# Side-chain swaps in a minibinder against a hemerythrin-like protein

The target was the hemerythrin-like domain-containing protein from an unclassified Cenarchaeum.

Target sequence: MSGIDILLEDHRQIRRLGHVILQCHKQLEAGHDIPIDDMELISSIIDDFLDSIHYSREEDSYFPCVASYNTLNSDIRKLLIEHEFSRRVSRQISRHLAAWREGHDSREPVGRYMKTYWIYLNDHMDKEEKFFEEAQRQHISREEGLEMSAQFQTTKAAIQLDRILDDISYLEGCSWCKEYPKK

Starting binder sequence: QELTEEEEEILELFREFVDDDGDDDDFKEELIAILDDNGAEIVLPVIGRVFFGDDNDSFVEAFYENKIDPEELAEVLKDLLKIFFNIAPIRN

Backbone model:
Amino acid sequence: MSGIDILLEDHRQIRRLGHVILQCHKQLEAGHDIPIDDMELISSIIDDFLDSIHYSREEDSYFPCVASYNTLNSDIRKLLIEHEFSRRVSRQISRHLAAWREGHDSREPVGRYMKTYWIYLNDHMDKEEKFFEEAQRQHISREEGLEMSAQFQTTKAAIQLDRILDDISYLEGCSWCKEYPKK
Amino acid sequence: QELTEEEEEILELFREFVDDDGDDDDFKEELIAILDDNGAEIVLPVIGRVFFGDDNDSFVEAFYENKIDPEELAEVLKDLLKIFFNIAPIRN
């Protein structure tokens, strides 16, 4: 199992979270109520999964490895800016949820930043997957892939991911998150 | 908060982007021209204010720390503005 297989698996699970975010936005736009605890759980999964695990894997290991080849650094710089955009959108979600819990009507900004994050997440992952294909084709050796795989797979990370995946499953099961089956 | 004349021009460019009759390449070229004429130290705070309102300071710093050049900056900002205003990127 190479490090890239782990990053692509992260993307598959992140797309599950993306669907939850989209449903949250749709329900808020329709005027329905969502428990604040569930929306705050979305925000905590973004911080714990995207920022603390996935982006850290890319920023601390994958991007530096690709950067050593000096051919894709423009793409890396742009992807790093997108990570910072992600962190700031997430912070806006968290700040407006805190205000909502304290009694300020935050339905509009929470819904808006959830939609922004969902659009960003799909676009960003599509760009990264094209970047991964190019970097793997041109540069990343088998040995580098195995070393990154070992760096990504710690006992602490495995425990955190199990909790995160359980939380995503909980959210997918909430009544506000369920829709008619897709055809 | 009061906007300078330069900040108002930059914000109007962003609004024209949302209205979406312009070519993506034309928008990118206009953004590059604004960056060349005004400098990133004026343009980036306006963009941060568009994205995040009063809570924008550390996003602007990420652009400087990343050592991104003006053409790369225009490309990423074009994509982020499309995302922020809920317009899907053009895939061509």

All structures and effects on binding were computed, so they are plausible estimates rather than measurements.

## Helices facing target Phe85

The first candidate put alanine in place of binder Ser58, asparagine in place of Leu80 and alanine in place of Asn86. Against the starting design, which served as the baseline, the predicted effect was negative. Ala58 lost serine's hydrogen bond to target Arg88, Asn80 traded packing on target Phe85 for a hydrogen bond to target Glu82, and position 86 made no steady contact in either form. Binder Phe84 met target Phe85 as binder Phe52 left it, and binder Ile87 gained a backbone hydrogen bond to target Arg112. Disturbed nonpolar packing may have been the cost, although no swap was isolated.

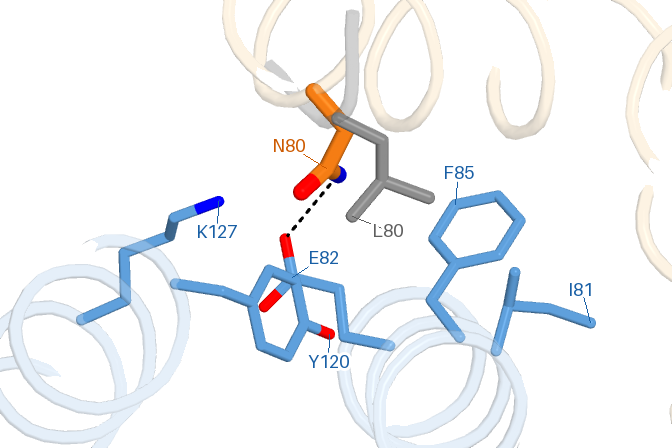
Asparagine (orange) in place of binder Leu80 (gray), with target residues including Glu82 and Phe85 in blue. Here and below, any dashes link polar atoms that lie close in one sampled model; the text goes by what most predictions agree on, which may be fewer bonds.

Next came alanine in place of binder Phe52, glutamate in place of Val76 and glutamine in place of Ile83, with a strongly negative predicted effect. Phe52 had packed against target Phe85, Arg88 and Val89, Val76 against target Lys78 and Ile81, and Ile83 against target Ile119 and Tyr120. The candidate could not be placed reliably on the target, probably because so much hydrophobic surface was removed at once.

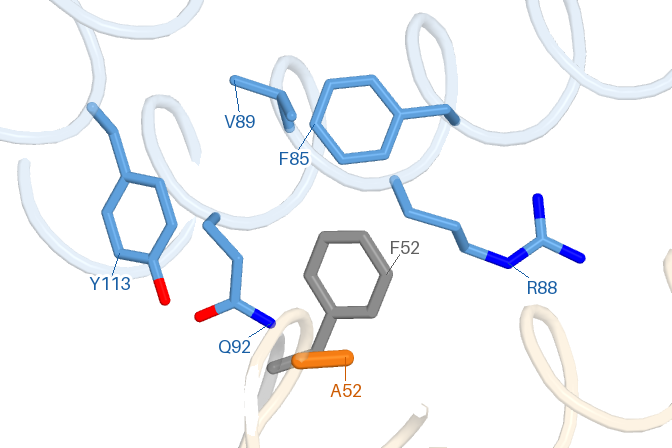
Alanine in place of binder Phe52, laid onto the baseline pose beside target Phe85, Arg88 and Val89.

Tyrosine in place of binder Ile83 had a negative predicted effect. The ring kept isoleucine's packing on target Ile119 and Tyr120, reached target Phe85 and Asp123, and hydrogen-bonded to that aspartate. Binder Phe84 also came against target Phe85. These added contacts did not explain the decline.

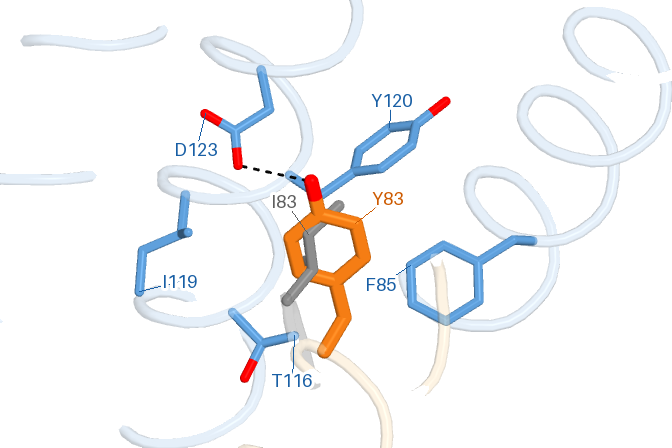
Tyrosine in place of binder Ile83, with target Phe85, Ile119, Tyr120 and Asp123.

## Charged flanks and aromatic center

For glycine in place of binder Glu72, the predicted effect was strongly negative. The glutamate had formed a hydrogen bond to target Ser74 and a salt bridge to target Arg77 while resting against target Ser74 and Lys78. With glycine, no dependable binding arrangement emerged. Glycine has no side chain for these interactions and tends to destabilize helices, so either property could have contributed at this site in binder helix 5.

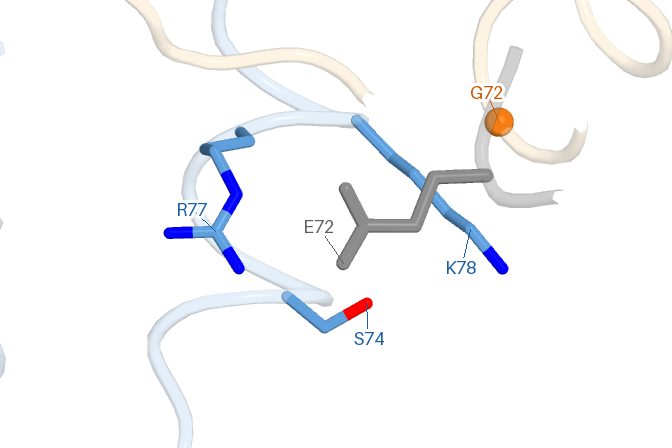
Glycine in place of binder Glu72, with target Ser74, Arg77 and Lys78.

Another candidate combined tyrosine in place of binder Phe52, phenylalanine in place of Leu80 and serine in place of Ile83. Its predicted effect was also sharply negative, and its position on the target was uncertain. The swaps enlarged side chains that had met target Phe85 and shrank the one that had covered target Ile119 and Tyr120. Crowding and lost packing were both possible causes.

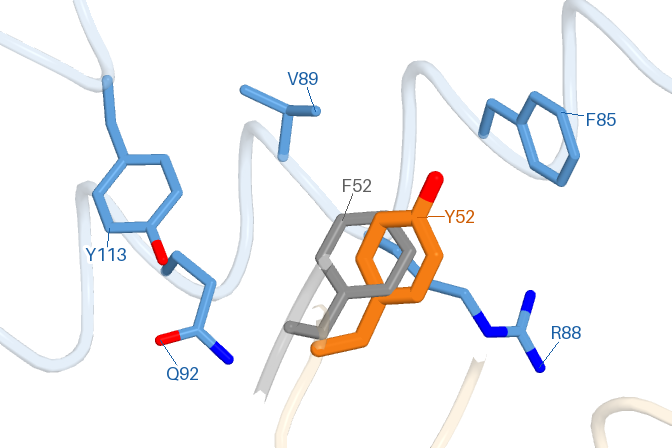
Tyrosine in place of binder Phe52, with target Phe85, Arg88 and Val89.

Valine in place of binder Ala62, in helix 4, was essentially neutral in its predicted effect and was not kept. Both side chains lay against target Glu84. Binder Ile68 gained packing on target Arg77, and binder Phe84 on target Tyr113, without evident benefit.

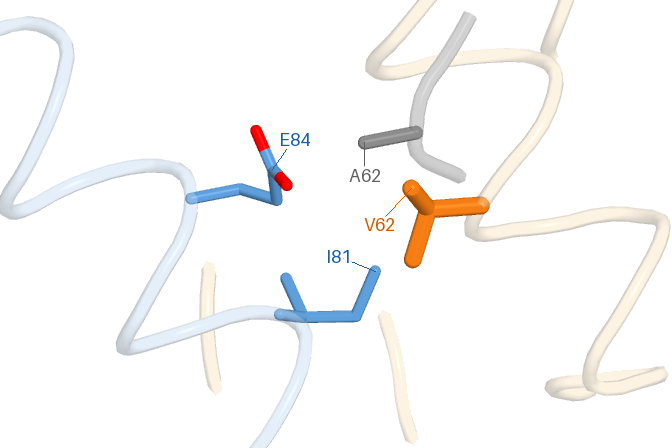
Valine in place of binder Ala62, with target Ile81 and Glu84.

Methionine in place of binder Phe52, leucine in place of Phe59 and methionine in place of Glu72 together had a large negative predicted effect. No trustworthy complex was obtained. Both rings had packed on target Phe85 and Arg88, and an uncharged methionine could not reproduce the salt bridge to target Arg77. This candidate could not distinguish among those changes.

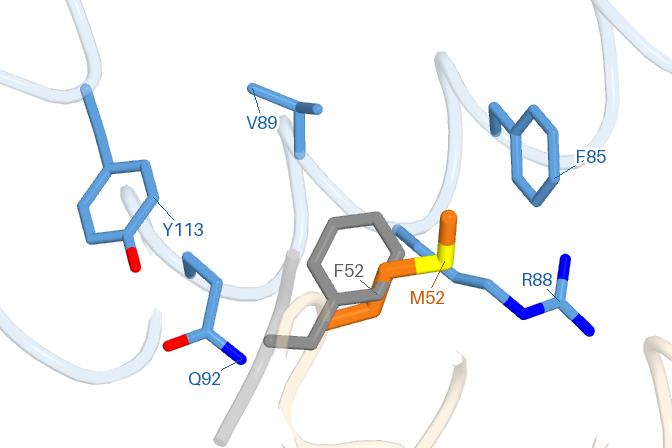
Methionine in place of binder Phe52, with target Phe85, Arg88 and Val89.

With tyrosine in place of binder Phe51, in helix 3, the predicted effect was strongly negative. The backbone hydrogen bond to target Tyr113 survived, but the ring stopped packing on target Phe85, which binder Phe84 now contacted. Binder Ile83 also lost its packing on target Tyr120. The added hydroxyl may have fitted poorly and shifted the surrounding interface.

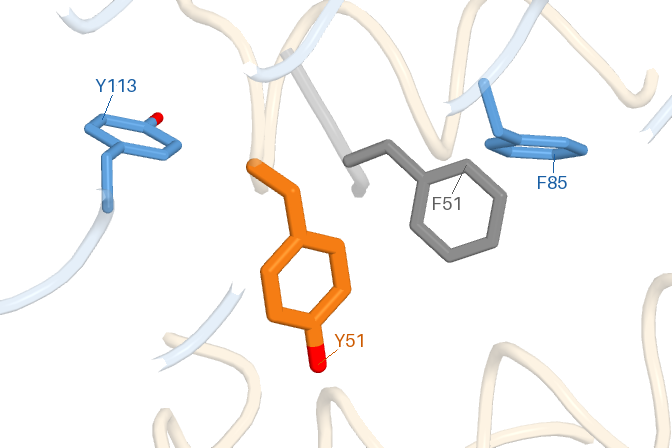
Tyrosine in place of binder Phe51, with target Phe85 and Tyr113.

## The end of helix 5 and the region around helix 4

Glutamate in place of binder Asp54, leucine in place of Ile87 and leucine in place of Ala88 gave a positive predicted effect. None of the original residues had made steady contact with the target. Glu54, in a loop and one methylene longer than aspartate, formed a salt bridge with target Arg91. Leu87, at the end of helix 5, packed on target Thr116, while Leu88 only grazed target Arg112. The new charge pair and packing plausibly extended the interface, although credit could not be divided. All three swaps were carried into the new baseline.

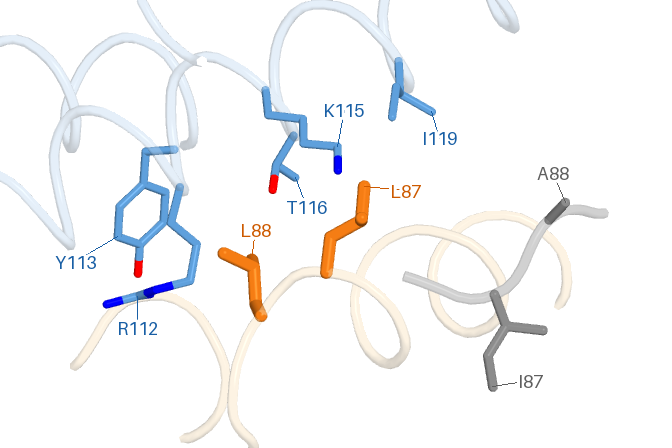
Leucines in place of binder Ile87 and Ala88, with the earlier binder laid onto the new pose near target Arg112, Tyr113 and Thr116.

On this baseline, leucine in place of binder Phe63 had a negative predicted effect. The phenylalanine, in helix 4, by then only brushed target Ile81, whereas leucine packed against it. The contacts therefore did not account for the result, and the ring may instead have supported the binder's own fold.

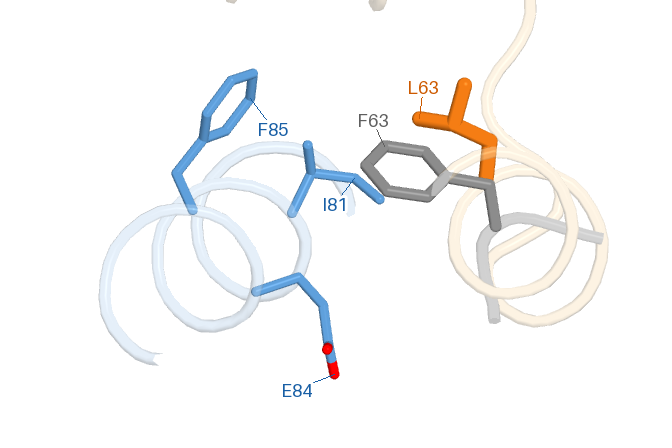
Leucine in place of binder Phe63, with target Ile81, Glu84 and Phe85.

The predicted effect of glutamate in place of binder Phe84 was strongly negative. In the baseline, this helix 5 ring sat against target Val89, Thr116 and Tyr120. After the swap, the binder had no well-defined placement. Burying a carboxylate against a largely nonpolar patch is costly, which, together with the lost ring, offered a likely explanation.

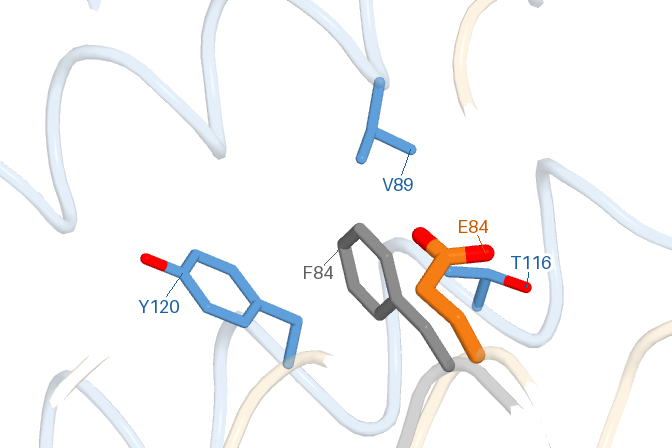
Glutamate in place of binder Phe84, with target Val89, Thr116 and Tyr120.

## The patch around target Arg88 and the binder loops

The next candidate carried histidine in place of binder Phe52, arginine in place of Asn66 and alanine in place of Lys67, and the predicted effect was negative by a wide margin. His52 lost the packing on target Phe85, Arg88 and Val89 and the backbone hydrogen bond to target Gln92, keeping only glancing contacts. Arg66, unlike the loosely engaged asparagine, packed on target Leu80 and Ile81 and formed a salt bridge with target Glu84. Position 67 skimmed target Arg77 in both forms. Elsewhere, binder Glu54 lost its salt bridge to target Arg91, and binder Val76 left target Phe85. Gains at the edge apparently could not offset losses at the center.

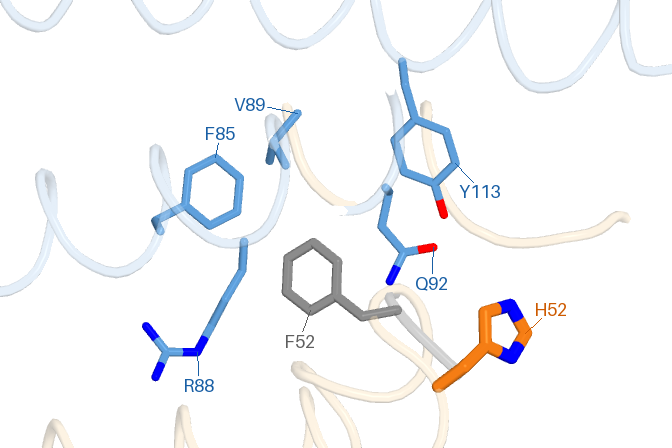
Histidine in place of binder Phe52, with target Phe85, Arg88, Val89 and Gln92.

Leucine in place of binder Phe59, this time alone, had a positive predicted effect and joined the baseline. Like phenylalanine, it packed on target Phe85 and Arg88, and binder Phe52 gained a backbone hydrogen bond to target Arg95. The smaller hydrophobic side chain may have let this region settle more closely. The result cast suspicion on the methionines that had accompanied this swap earlier, although the baseline had since changed.

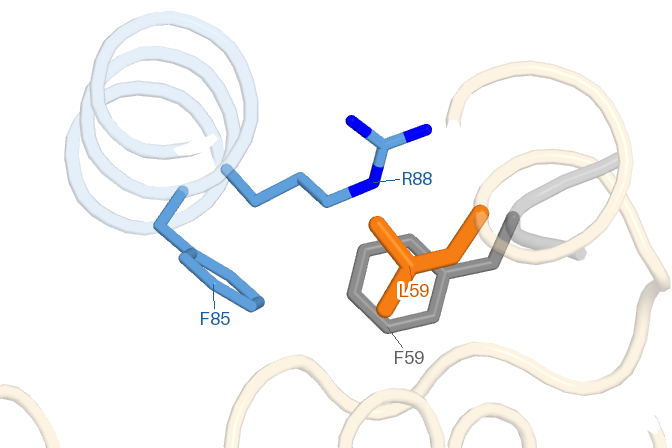
Leucine in place of binder Phe59, with target Phe85 and Arg88.

Glutamate in place of binder Phe51, isoleucine in place of Glu54 and glutamate in place of Ile68 produced a large negative predicted effect, leaving the binding mode unresolved. Phe51 had made a backbone hydrogen bond to target Tyr113, Glu54 had paired with target Arg88 and Arg91, and Ile68 had packed on target Ile81. Each swap exchanged charged and nonpolar character, so any of them could have created a mismatch.

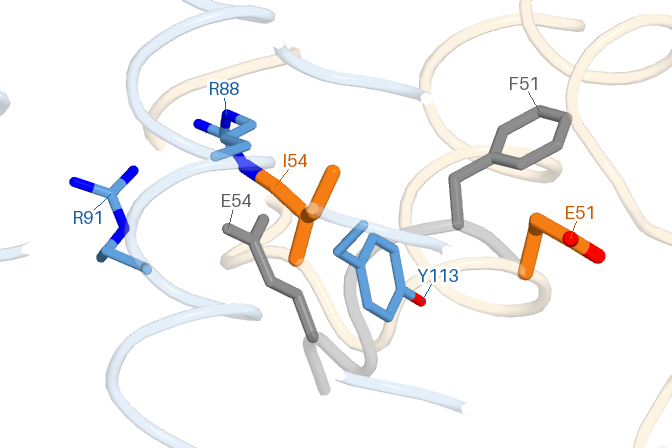
Isoleucine in place of binder Glu54 and glutamate in place of binder Phe51, with target Arg88, Arg91 and Tyr113.

## Helix 5 along target Thr116 and Tyr120

For methionine in place of binder Lys67, phenylalanine in place of Ile83 and tyrosine in place of Leu87, the predicted effect was strongly negative. Lys67 had scarcely reached target Arg77, but Ile83 had packed on target Ile119, Tyr120 and Asp123, and Leu87 on target Arg112, Tyr113 and Thr116. The candidate could not be positioned with confidence. The rings may have been too bulky for this face, consistent with the earlier tyrosine at binder position 83.

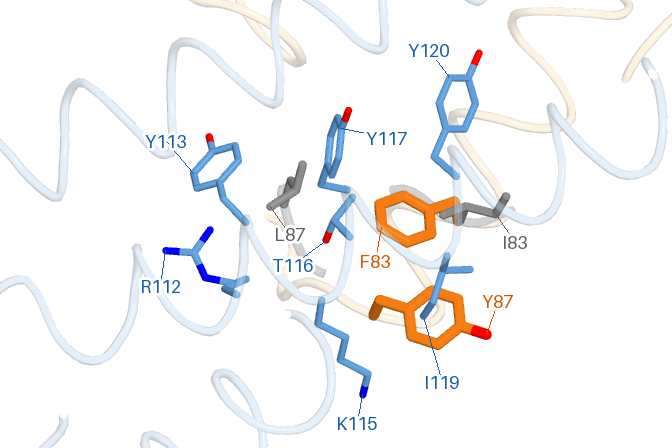
Phenylalanine in place of binder Ile83 and tyrosine in place of binder Leu87, laid onto the baseline pose near target Tyr113, Thr116, Ile119 and Tyr120.

## The whole interface

The best design carried glutamate in place of Asp54 and leucine in place of each of Phe59, Ile87 and Ala88. Relative to the start, the predicted effect was strongly positive, and the interface was modelled with confidence.

Final binder sequence: QELTEEEEEILELFREFVDDDGDDDDFKEELIAILDDNGAEIVLPVIGRVFFGEDNDSLVEAFYENKIDPEELAEVLKDLLKIFFNLLPIRN

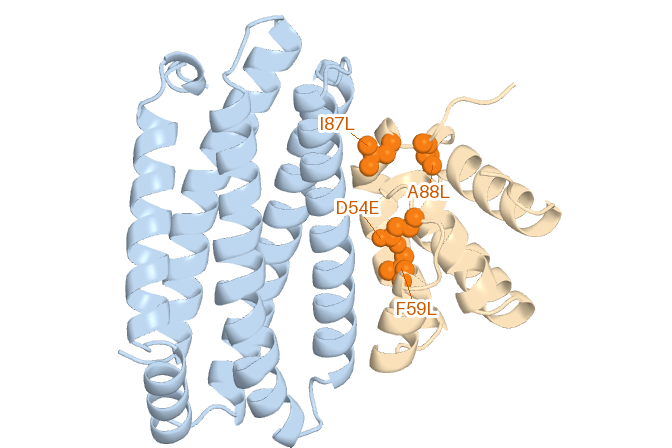
The final complex, with the target pale blue, the binder pale orange and side chains that differ from the start as orange spheres.

The predictions favored a hydrophobic center around target Phe85, supplied by binder Phe52, Leu59, Val76, Leu77 and Leu80. Binder Ile83, Phe84 and Leu87 extended that surface along the target helix bearing Thr116 and Tyr120. Single swaps supported phenylalanine at binder positions 51, 63 and 84, leucine at 59 and isoleucine at 83, while position 62 accepted alanine or valine.

Around this center, the favored design met target bases with acids: binder Glu54 with target Arg88 and Arg91, binder Glu72 with target Arg77, and binder Asp79 with target Lys127. The predictions argued against polar or charged residues in the binder's hydrophobic face, an aromatic ring at position 83 and loss of the glutamate at 72. Every candidate that replaced binder Phe52 also fared much worse, although each carried other swaps.